Shaping a nanobody against a HIT family protein

A phenylalanine on a strand, with several histidines nearby, marked the binding site on the target, a HIT family protein from Candidatus Saccharibacteria bacterium oral taxon 488. The binder was a nanobody of 116 residues, numbered sequentially along its chain. Nothing was measured: every structure and outcome here was computed.

Target sequence: MAVLDKNQCYLGKSFITLRQHKETLSDLDEVDWAELYQVIRQLEQAVKEAFGADVCNWECLMNNAVKAGQPTHVHWHLYPRYLGGATFAGEEFPDPKWPRHLEDAVHMVGDEIFREIMQALRSRLAGD

Starting nanobody: QVQLVESGGGLVQPRGSLRLSCAASGFTLRDYFASWYRQAPGKEREMVSTIDYFGDYKNYSDSVKGRFTISRDNAKNTVYLHMNSLKPEDTAVYYCNAPSPDSYPWGQGTQVTVSS

Modelled complex:
């Protein structure tokens, strides 16, 4: 299942979570991997078609849950990247350090623009 | 201190109803996609239902679709699970979760027991 990130420092920045709670990647079974495979394929195509993403970077990070004293939960971050930045709903989404990752960058949008971003992705995702 | 607290569990007869609540403190639940999971004895914790930031998109597992309804009241910083037509198979500890990129808070859970 794909969830749009509140921080839109990259337009379409999202994360994926699975229906089963798993604490580590080695705990995933074939059903979990099949779910992940389908969501990755659909979400990469969606950000490309909706926003013109040039490439998608992915990472799986669990260290903040440990720091917070919470159980880890397997999830993946999607960072769509844009060679010349992107524009959507009249707002600019620069990618100024390309090809480097933006460390600690924050780009919050208003509820109307956030809902438009979410709707643009959902209209391109099969099944939700 | 980020916390989620589930409540509303209990013992209920088959075909009965319950409403679970998940109250957030230390953060604004409005900023998070919210989920209900459940863990039956001897099984892994599984997703039951999800609700997006605005309540526009809701998802349900096949086992609860048509019987359970998720909702949110962002003014009360709370997410609900209305459970109808309960079955013995719904017996589990129910957990809410507000998954975010940096933190994945879980509540301590509330027990739902459907007697046979």
């Amino acid at each position: 299942m794909a969830v749009l990130d509140k921080n839109q420092c990259y337009l379409g920045k999202s994360f994926i979570t699975l229906r089963q709670h798993k604490e580590t990647l080695s705990d995933l079974d074939e059903v979990d991997w099949a779910e992940l495979y389908q969501v990755i394929r659909q979400l990469e195509q969606a950000v490309k078609e909706a926003f013109g993403a040039d490439v998608c970077n992915w990472e799986c990070l669990m260290n903040n849950a440990v720091k917070a004293g919470q159980p880890t939960h397997v999830h993946w971050h999607l960072y769509p990247r844009y060679l010349g930045g992107a524009t959507f709903a009249g707002e600019e989404f620069p990618d100024p350090k390309w090809p480097r990752h933006l460390e600690d960058a924050v780009h919050m949008v208003g509820d109307e623009i956030f809902r438009e971003i979410m709707q643009a992705l959902r209209s391109r995702l099969a099944g939700d | 201190q980020v916390q989620l607290v589930e409540s509303g569990g209990g013992l209920v007869q088959p075909r009965g109803s319950l409403r679970l609540s998940c109250a957030a403190s230390g953060f604004t639940l409005r900023d998070y996609f919210a989920s209900w999971y459940r863990q039956a004895p001897g099984k892994e914790r599984e997703m039951v239902s999800t609700i997006d930031y605005f309540g526009d998109y809701k998802n349900y597992s096949d086992s609860v679709k048509g019987r359970f309804t998720i909702s949110r009241d962002n003014a009360k910083n709370t997410v609900y699970l209305h459970m109808n037509s309960l079955k013995p198979e719904d017996t589990a500890v129910y957990y809410c979760n507000a998954p975010s990129p940096d933190s994945y808070p879980w509540g301590q859970g509330t027990q739902v027991t459907v007697s046979s």

In the starting model, CDR1 lay by the target's N-terminus, CDR2 against the helix running through target Asp111 and Arg122, and CDR3 over target Phe15. The framework met the target loop around His21. Each candidate was made by mutating the incumbent, the best design so far, and was compared with it.

The first candidate carried R30Y, in CDR1, where Arg30 had formed a salt bridge with target Asp111. From what the model said, R30Y likely diminished binding. The tyrosine found no steady partner. Binder Tyr37 gained packing on target His21 and His73, but binder Tyr53 and Tyr104 lost their hydrogen bonds to the target, so the bulky ring may have unsettled the wider interface.

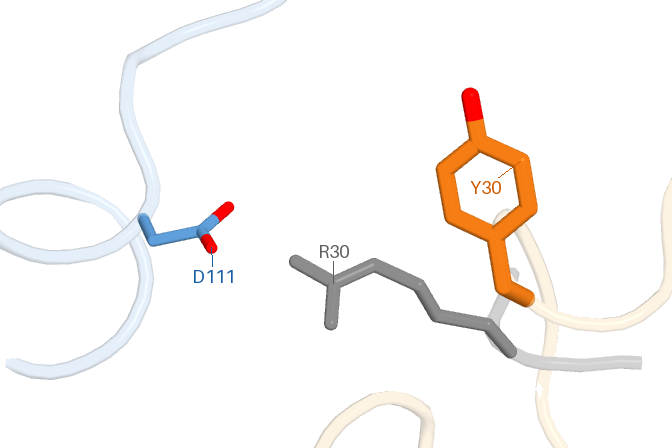
R30Y beside target Asp111, with the old side chain gray, the new one orange and the target blue. In every panel, a dashed line is a polar contact in that particular model; a bond that most other predictions lack is treated as absent in the text.

D56E lengthened a CDR2 side chain that had been paired with target Arg115. Its predicted status was affinity retained from the incumbent, which stayed in place. Glutamate kept the salt bridge, although binder Tyr104 lost its hydrogen bond to target Thr17. Either acid apparently could reach the long, flexible arginine.

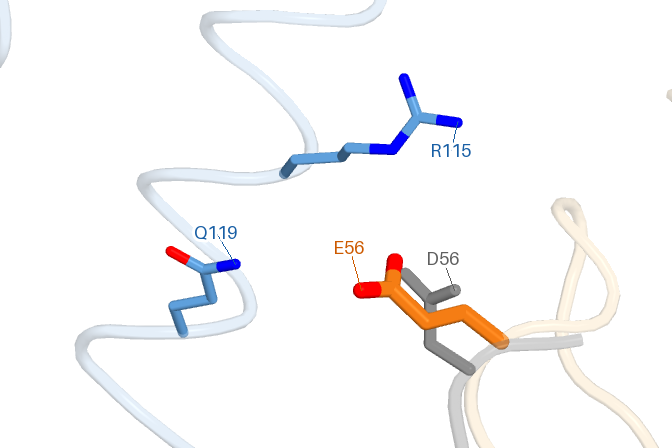
D56E with target Arg115 and Gln119.

N59T replaced a CDR2 asparagine with no steady hold on the target. Within the binder, this change did not appreciably alter predicted affinity and was not kept. Threonine only grazed target Met1, probably too lightly to matter.

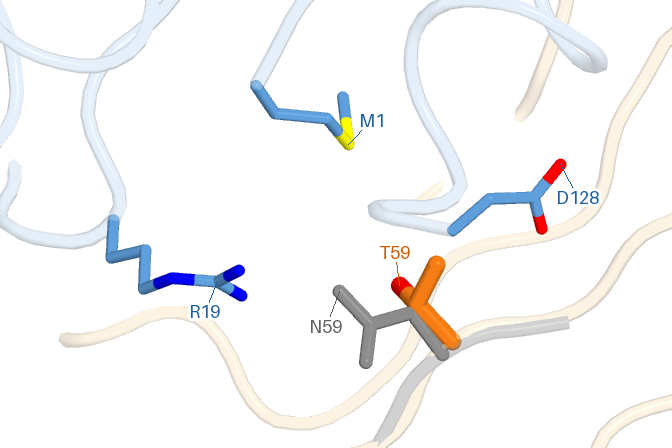
N59T with target Met1, Arg19 and Asp128.

R30W+F33L+Y57E altered the arginine paired with target Asp111, the CDR1 ring resting on target Met1 and Val3, and the CDR2 ring against target Arg122. The bottom line was poorer predicted binding. The model could not place this binder with confidence, so no new contacts could be read and no single mutation blamed.

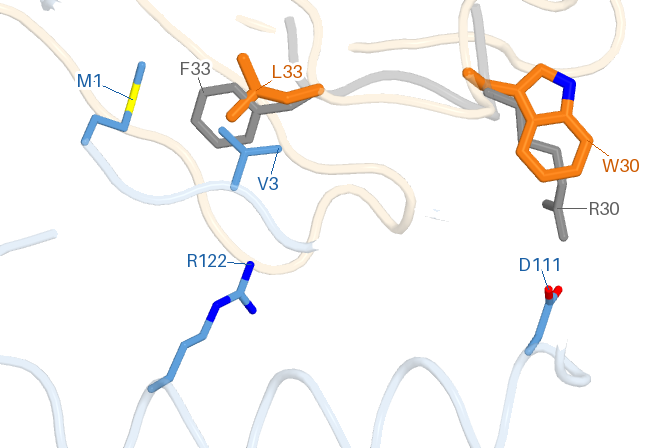
F33L and R30W with target Met1, Val3, Asp111 and Arg122.

S100L+D102H changed CDR3, where Ser100 had brushed target Phe15 and the backbone of Asp102 had hydrogen-bonded to target Asn64. My read of the prediction was a probable loss in affinity. Both new side chains made only glancing contact, and the binder shifted. Its Asp52 gained a salt bridge with target Arg122, among other new contacts, but its Arg45 and Met47 lost backbone hydrogen bonds to target His21 and Arg19. Giving up that framework pairing plausibly outweighed the gains.

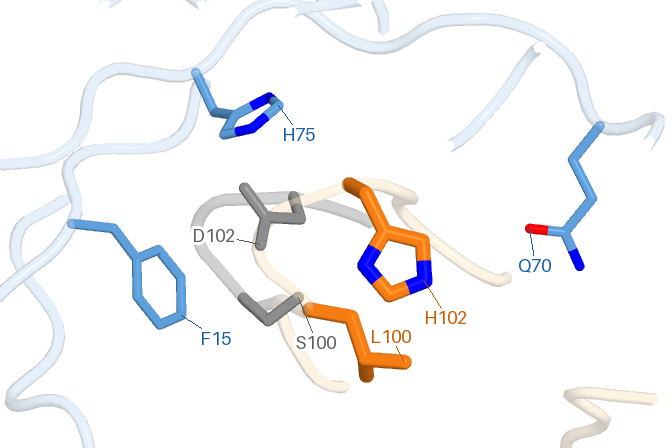
D102H and S100L with target Phe15, Gln70 and His75, the old binder laid onto the new pose.

S100G+Y104G removed the same serine's side chain along with a CDR3 ring that had hydrogen-bonded to target Thr17 and packed on target His73. Following these mutations, the modelled complex was about equally stable, and the incumbent stood. Gly100 still grazed target Phe15, while Gly104 had no lasting contact. Binder Tyr37 now packed on and hydrogen-bonded to target His73, and binder Asp102 packed on target Asn64, perhaps making up for the missing ring.

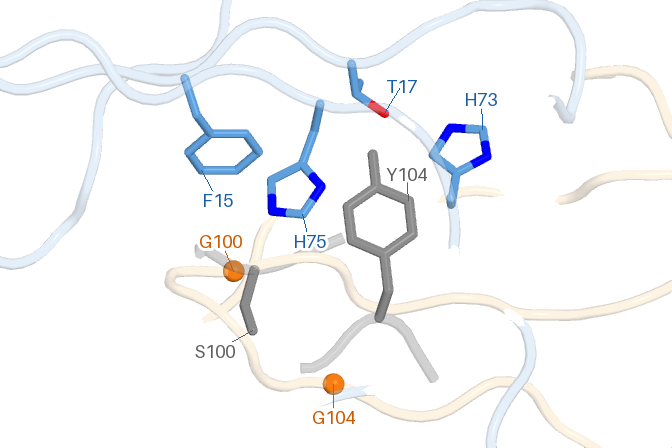
Y104G and S100G with target Phe15, Thr17, His73 and His75.

D52V+D102Y replaced two aspartates, one in CDR2 lightly touching target Met118 and Arg122, the other the CDR3 partner of target Asn64. According to the model, the pair likely diminished binding by a large margin. No reliable arrangement of the complex emerged, leaving the cause unresolved.

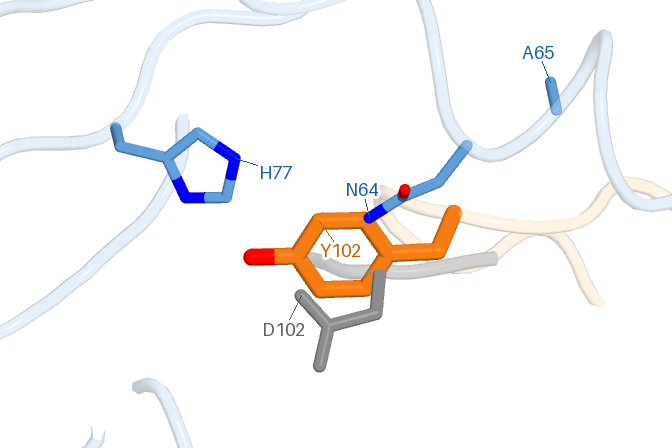
D102Y with target Asn64, Ala65 and His77.

R30N+P101N exchanged the arginine that bridged to target Asp111 and a CDR3 proline packed on target Phe15. Predicted affinity stayed about level with the incumbent, which was retained. Asn30 had no steady contact, and Asn101 merely skimmed target Asp5 and His77. The salt bridge thus seemed dispensable here, suggesting that its loss was not the whole explanation for R30Y.

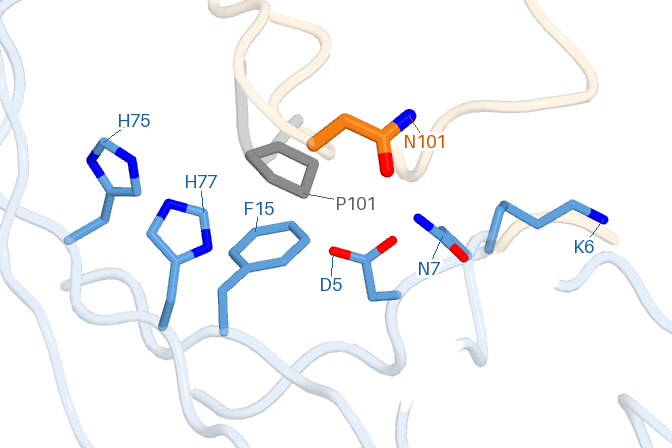
P101N with target Asp5, Phe15, His75 and His77.

R30E+F33T+D102F changed the residues that had engaged target Asp111, target Met1 and Val3, and target Asn64, respectively. Together they decreased the binder's predicted affinity. Glu30 put a negative charge near target Asp111, and Thr33 hardly reached target Val3. Phe102 packed on target Asn64, while binder Trp106 lost its packing on target His21. Charge repulsion and the smaller hydrophobic contact at position 33 were both plausible costs.

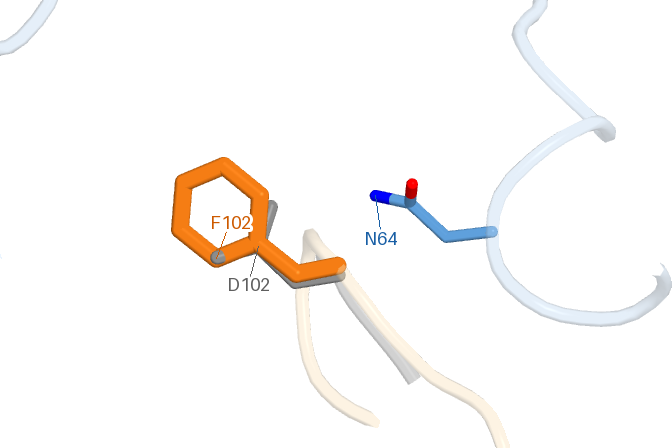
D102F with target Asn64.

F54S+N59Y paired a mutation at the idle Asn59 with one at Phe54, whose CDR2 ring had lain against target Asp111, Phe114, Arg115 and Met118. The net result was poorer computed binding. The binder's position became too uncertain to assign contacts. Serine could hardly have covered that largely nonpolar stretch of helix, though the added tyrosine might also have contributed.

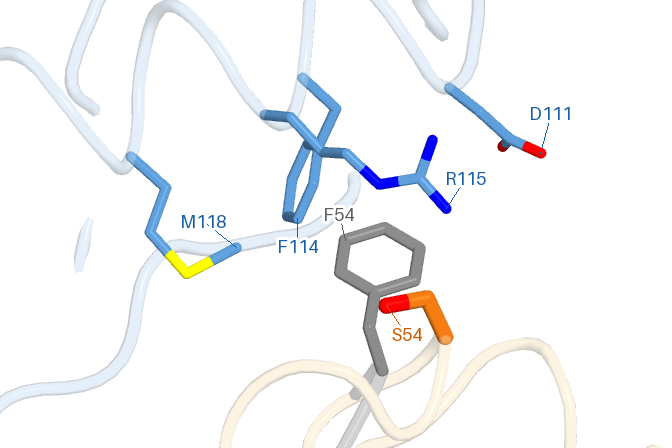
F54S with target Asp111, Phe114, Arg115 and Met118.

F33Y+Y104F added a hydroxyl to the ring on target Met1 and Val3 and removed one from the ring that met target Thr17 and His73. I read the prediction as a probable gain in affinity, and this candidate became the incumbent. Tyr33 kept the same partners, Phe104 packed on target Phe15, Thr17, His73 and His75, and binder Asp52 settled against target Met118. Without a hydroxyl to satisfy, the ring at 104 may have fitted better among the target's aromatic side chains, but neither mutation was tested alone.

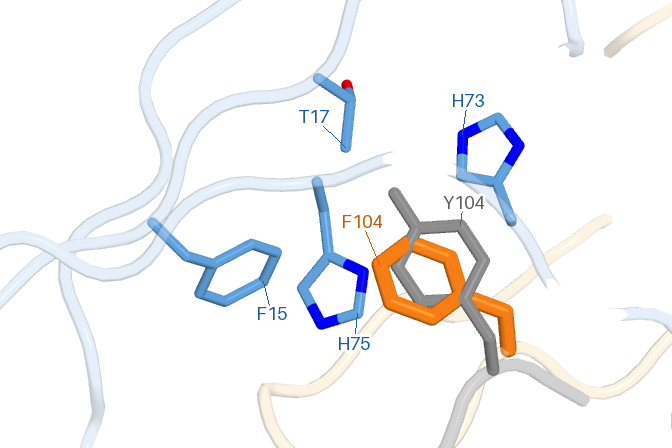
Y104F with target Phe15, Thr17, His73 and His75.

Y33W enlarged the ring lying on target Met1 and Val3. With it, the predicted complex was about as stable as before, so tyrosine stayed. Tryptophan packed on Val3 but no longer on Met1, and its extra surface apparently added nothing.

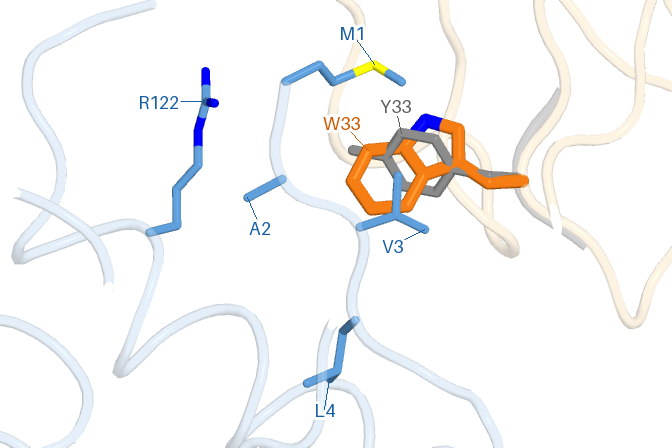
Y33W with target Met1, Ala2, Val3, Leu4 and Arg122.

Y53F+D102S came next. In CDR2, Tyr53 had hydrogen-bonded to the backbone of target Leu4 and packed on target Lys6 and Phe114, while Asp102 in this incumbent only brushed target Asn64 and Ala65. The model indicated that the pair likely weakened binding. Phe53 kept only the contact with Phe114, and Ser102 made the same faint contacts as aspartate. The tyrosine's hydroxyl probably helped hold the target's N-terminal segment, although losing the charge at 102 could also have mattered.

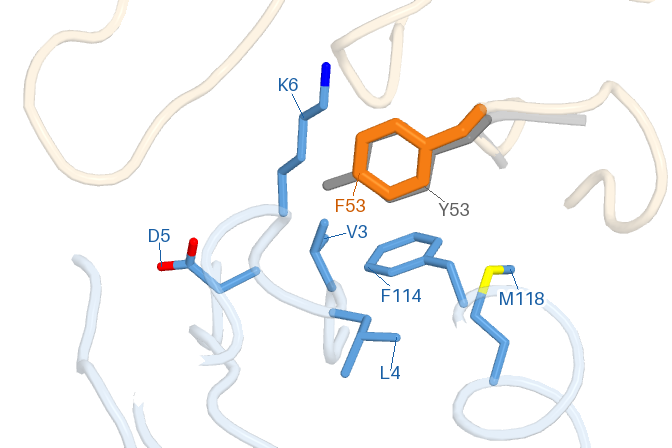
Y53F with target Leu4, Lys6 and Phe114.

Y57S+D102Q+F104T again altered the lightly engaged Asp102, together with the ring on target Met118, Gln119 and Arg122 and the ring on target Phe15, Thr17, His73 and His75. Predicted affinity fell far below the incumbent's. Ser57 and Thr104 scarcely reached the target, and binder Glu44 lost its packing on target Lys22. Gln102 made a backbone hydrogen bond to target Asn64, and binder Asp52 bridged to target Arg122, but these polar gains evidently could not replace two broad aromatic contacts.

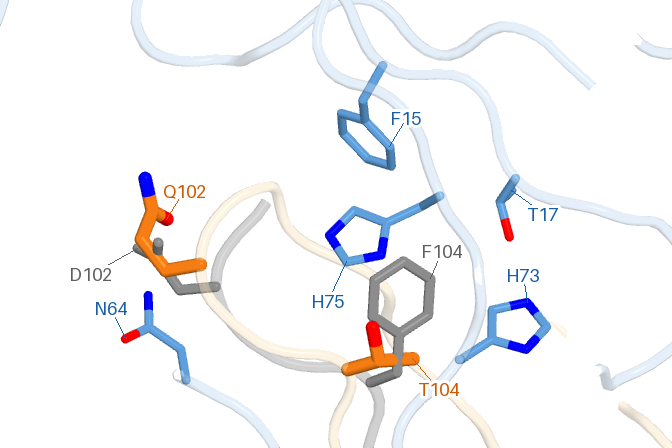
F104T and D102Q with target Phe15, Thr17, Asn64, His73 and His75.

P99A replaced a CDR3 proline that packed on target Phe15. This change increased the binder's predicted affinity and was carried forward. Alanine packed on the same ring, so the contacts did not explain the gain. Release from proline's backbone constraint might have let the loop sit more comfortably.

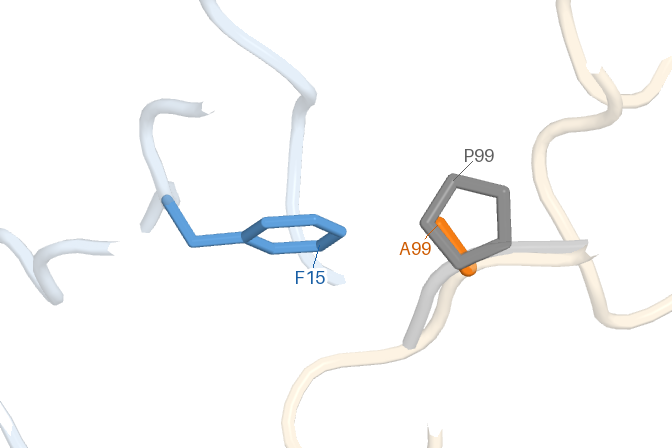
P99A with target Phe15.

D31Q+K58T+P101A changed a CDR1 aspartate grazing target Lys6, a CDR2 lysine with no steady partner, and the CDR3 proline on target Asp5 and Phe15. The upshot was improved predicted binding, and the candidate became the incumbent. Gln31 still only grazed Lys6, Thr58 remained unengaged, and Ala101 kept just the contact with Phe15. Binder Asp102 now used its backbone for the hydrogen bond to target Asn64, and the backbone of binder Trp106 bonded to target Gln70. A small resettling of CDR3 could account for this, but the credit belonged to the three mutations jointly.

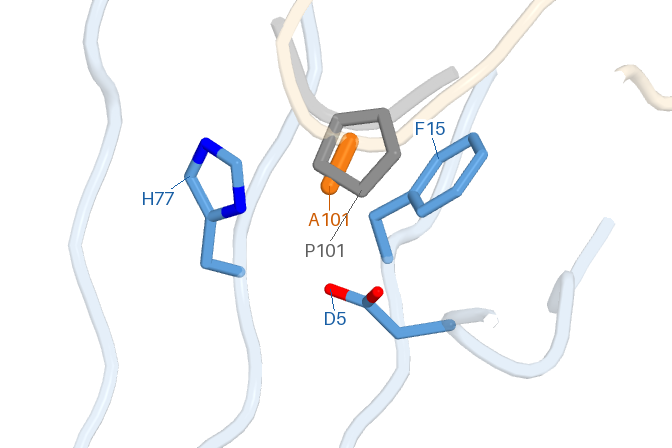
P101A with target Asp5, Phe15 and His77.

Q31D+S100W+P105N changed three residues in light contact with target Lys6, Phe15 and Gln70, respectively, the latter two in CDR3. My reading of the model was a probable loss in affinity, leaving the incumbent in place. Asp31 and Asn105 kept those faint contacts, while Trp100 skimmed target Asp5 and Met108. Binder Ala101 lost its packing on target Phe15, and binder Asp102 traded its backbone bond to target Asn64 for a hydrogen bond to target His77. The large tryptophan may have displaced the loop, though it was not tested alone.

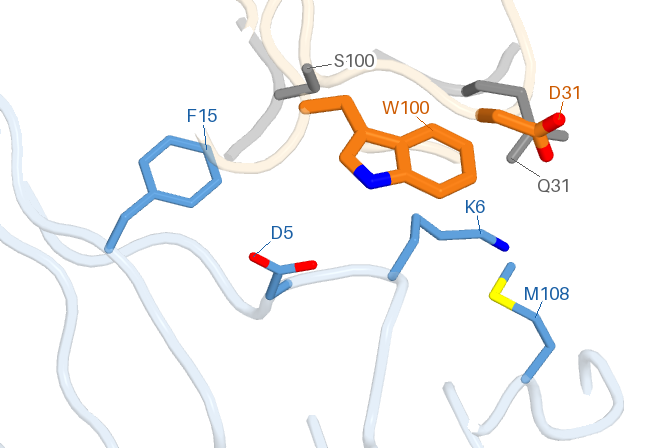
S100W and Q31D with target Asp5, Lys6, Phe15 and Met108.

The best design overall therefore carried D31Q+F33Y+K58T+P99A+P101A+Y104F. It was predicted to bind far better than the starting nanobody, with a confidently modelled interface.

Final nanobody: QVQLVESGGGLVQPRGSLRLSCAASGFTLRQYYASWYRQAPGKEREMVSTIDYFGDYTNYSDSVKGRFTISRDNAKNTVYLHMNSLKPEDTAVYYCNAASADSFPWGQGTQVTVSS

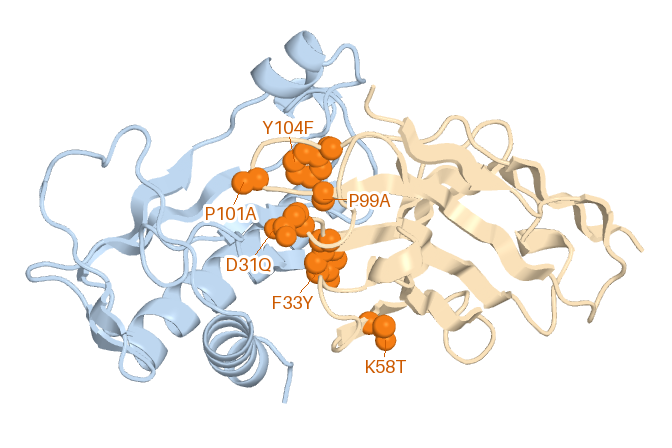
The whole final complex, with the target pale blue, the binder pale orange and the side chains that differ from the start as orange spheres.

The predictions favored a compact CDR3 over target Phe15, with alanines at 99 and 101, a small residue at 100, and phenylalanine at 104 against target Phe15, Thr17, His73 and His75. They favored keeping Asp102 beside target Asn64, since every candidate that replaced it fared worse, though always with other mutations present.

Elsewhere, the favored designs held aromatic rings at 33 for target Met1 and Val3, and at 54 and 57 for the helix bearing target Phe114, Met118 and Arg122. Tyrosine at 53 reached the backbone of target Leu4, and either acid at 56 served target Arg115. In the framework, Arg45 and Met47 paired with the backbone of the target's His21 loop, while Tyr37 and Trp106 covered target His21 and His73.

Arg30 suited target Asp111 without appearing essential. The predictions argued against a ring or an acid at 30, against bulky side chains at 100 and 102, and against trading the interface's aromatic residues for small polar ones.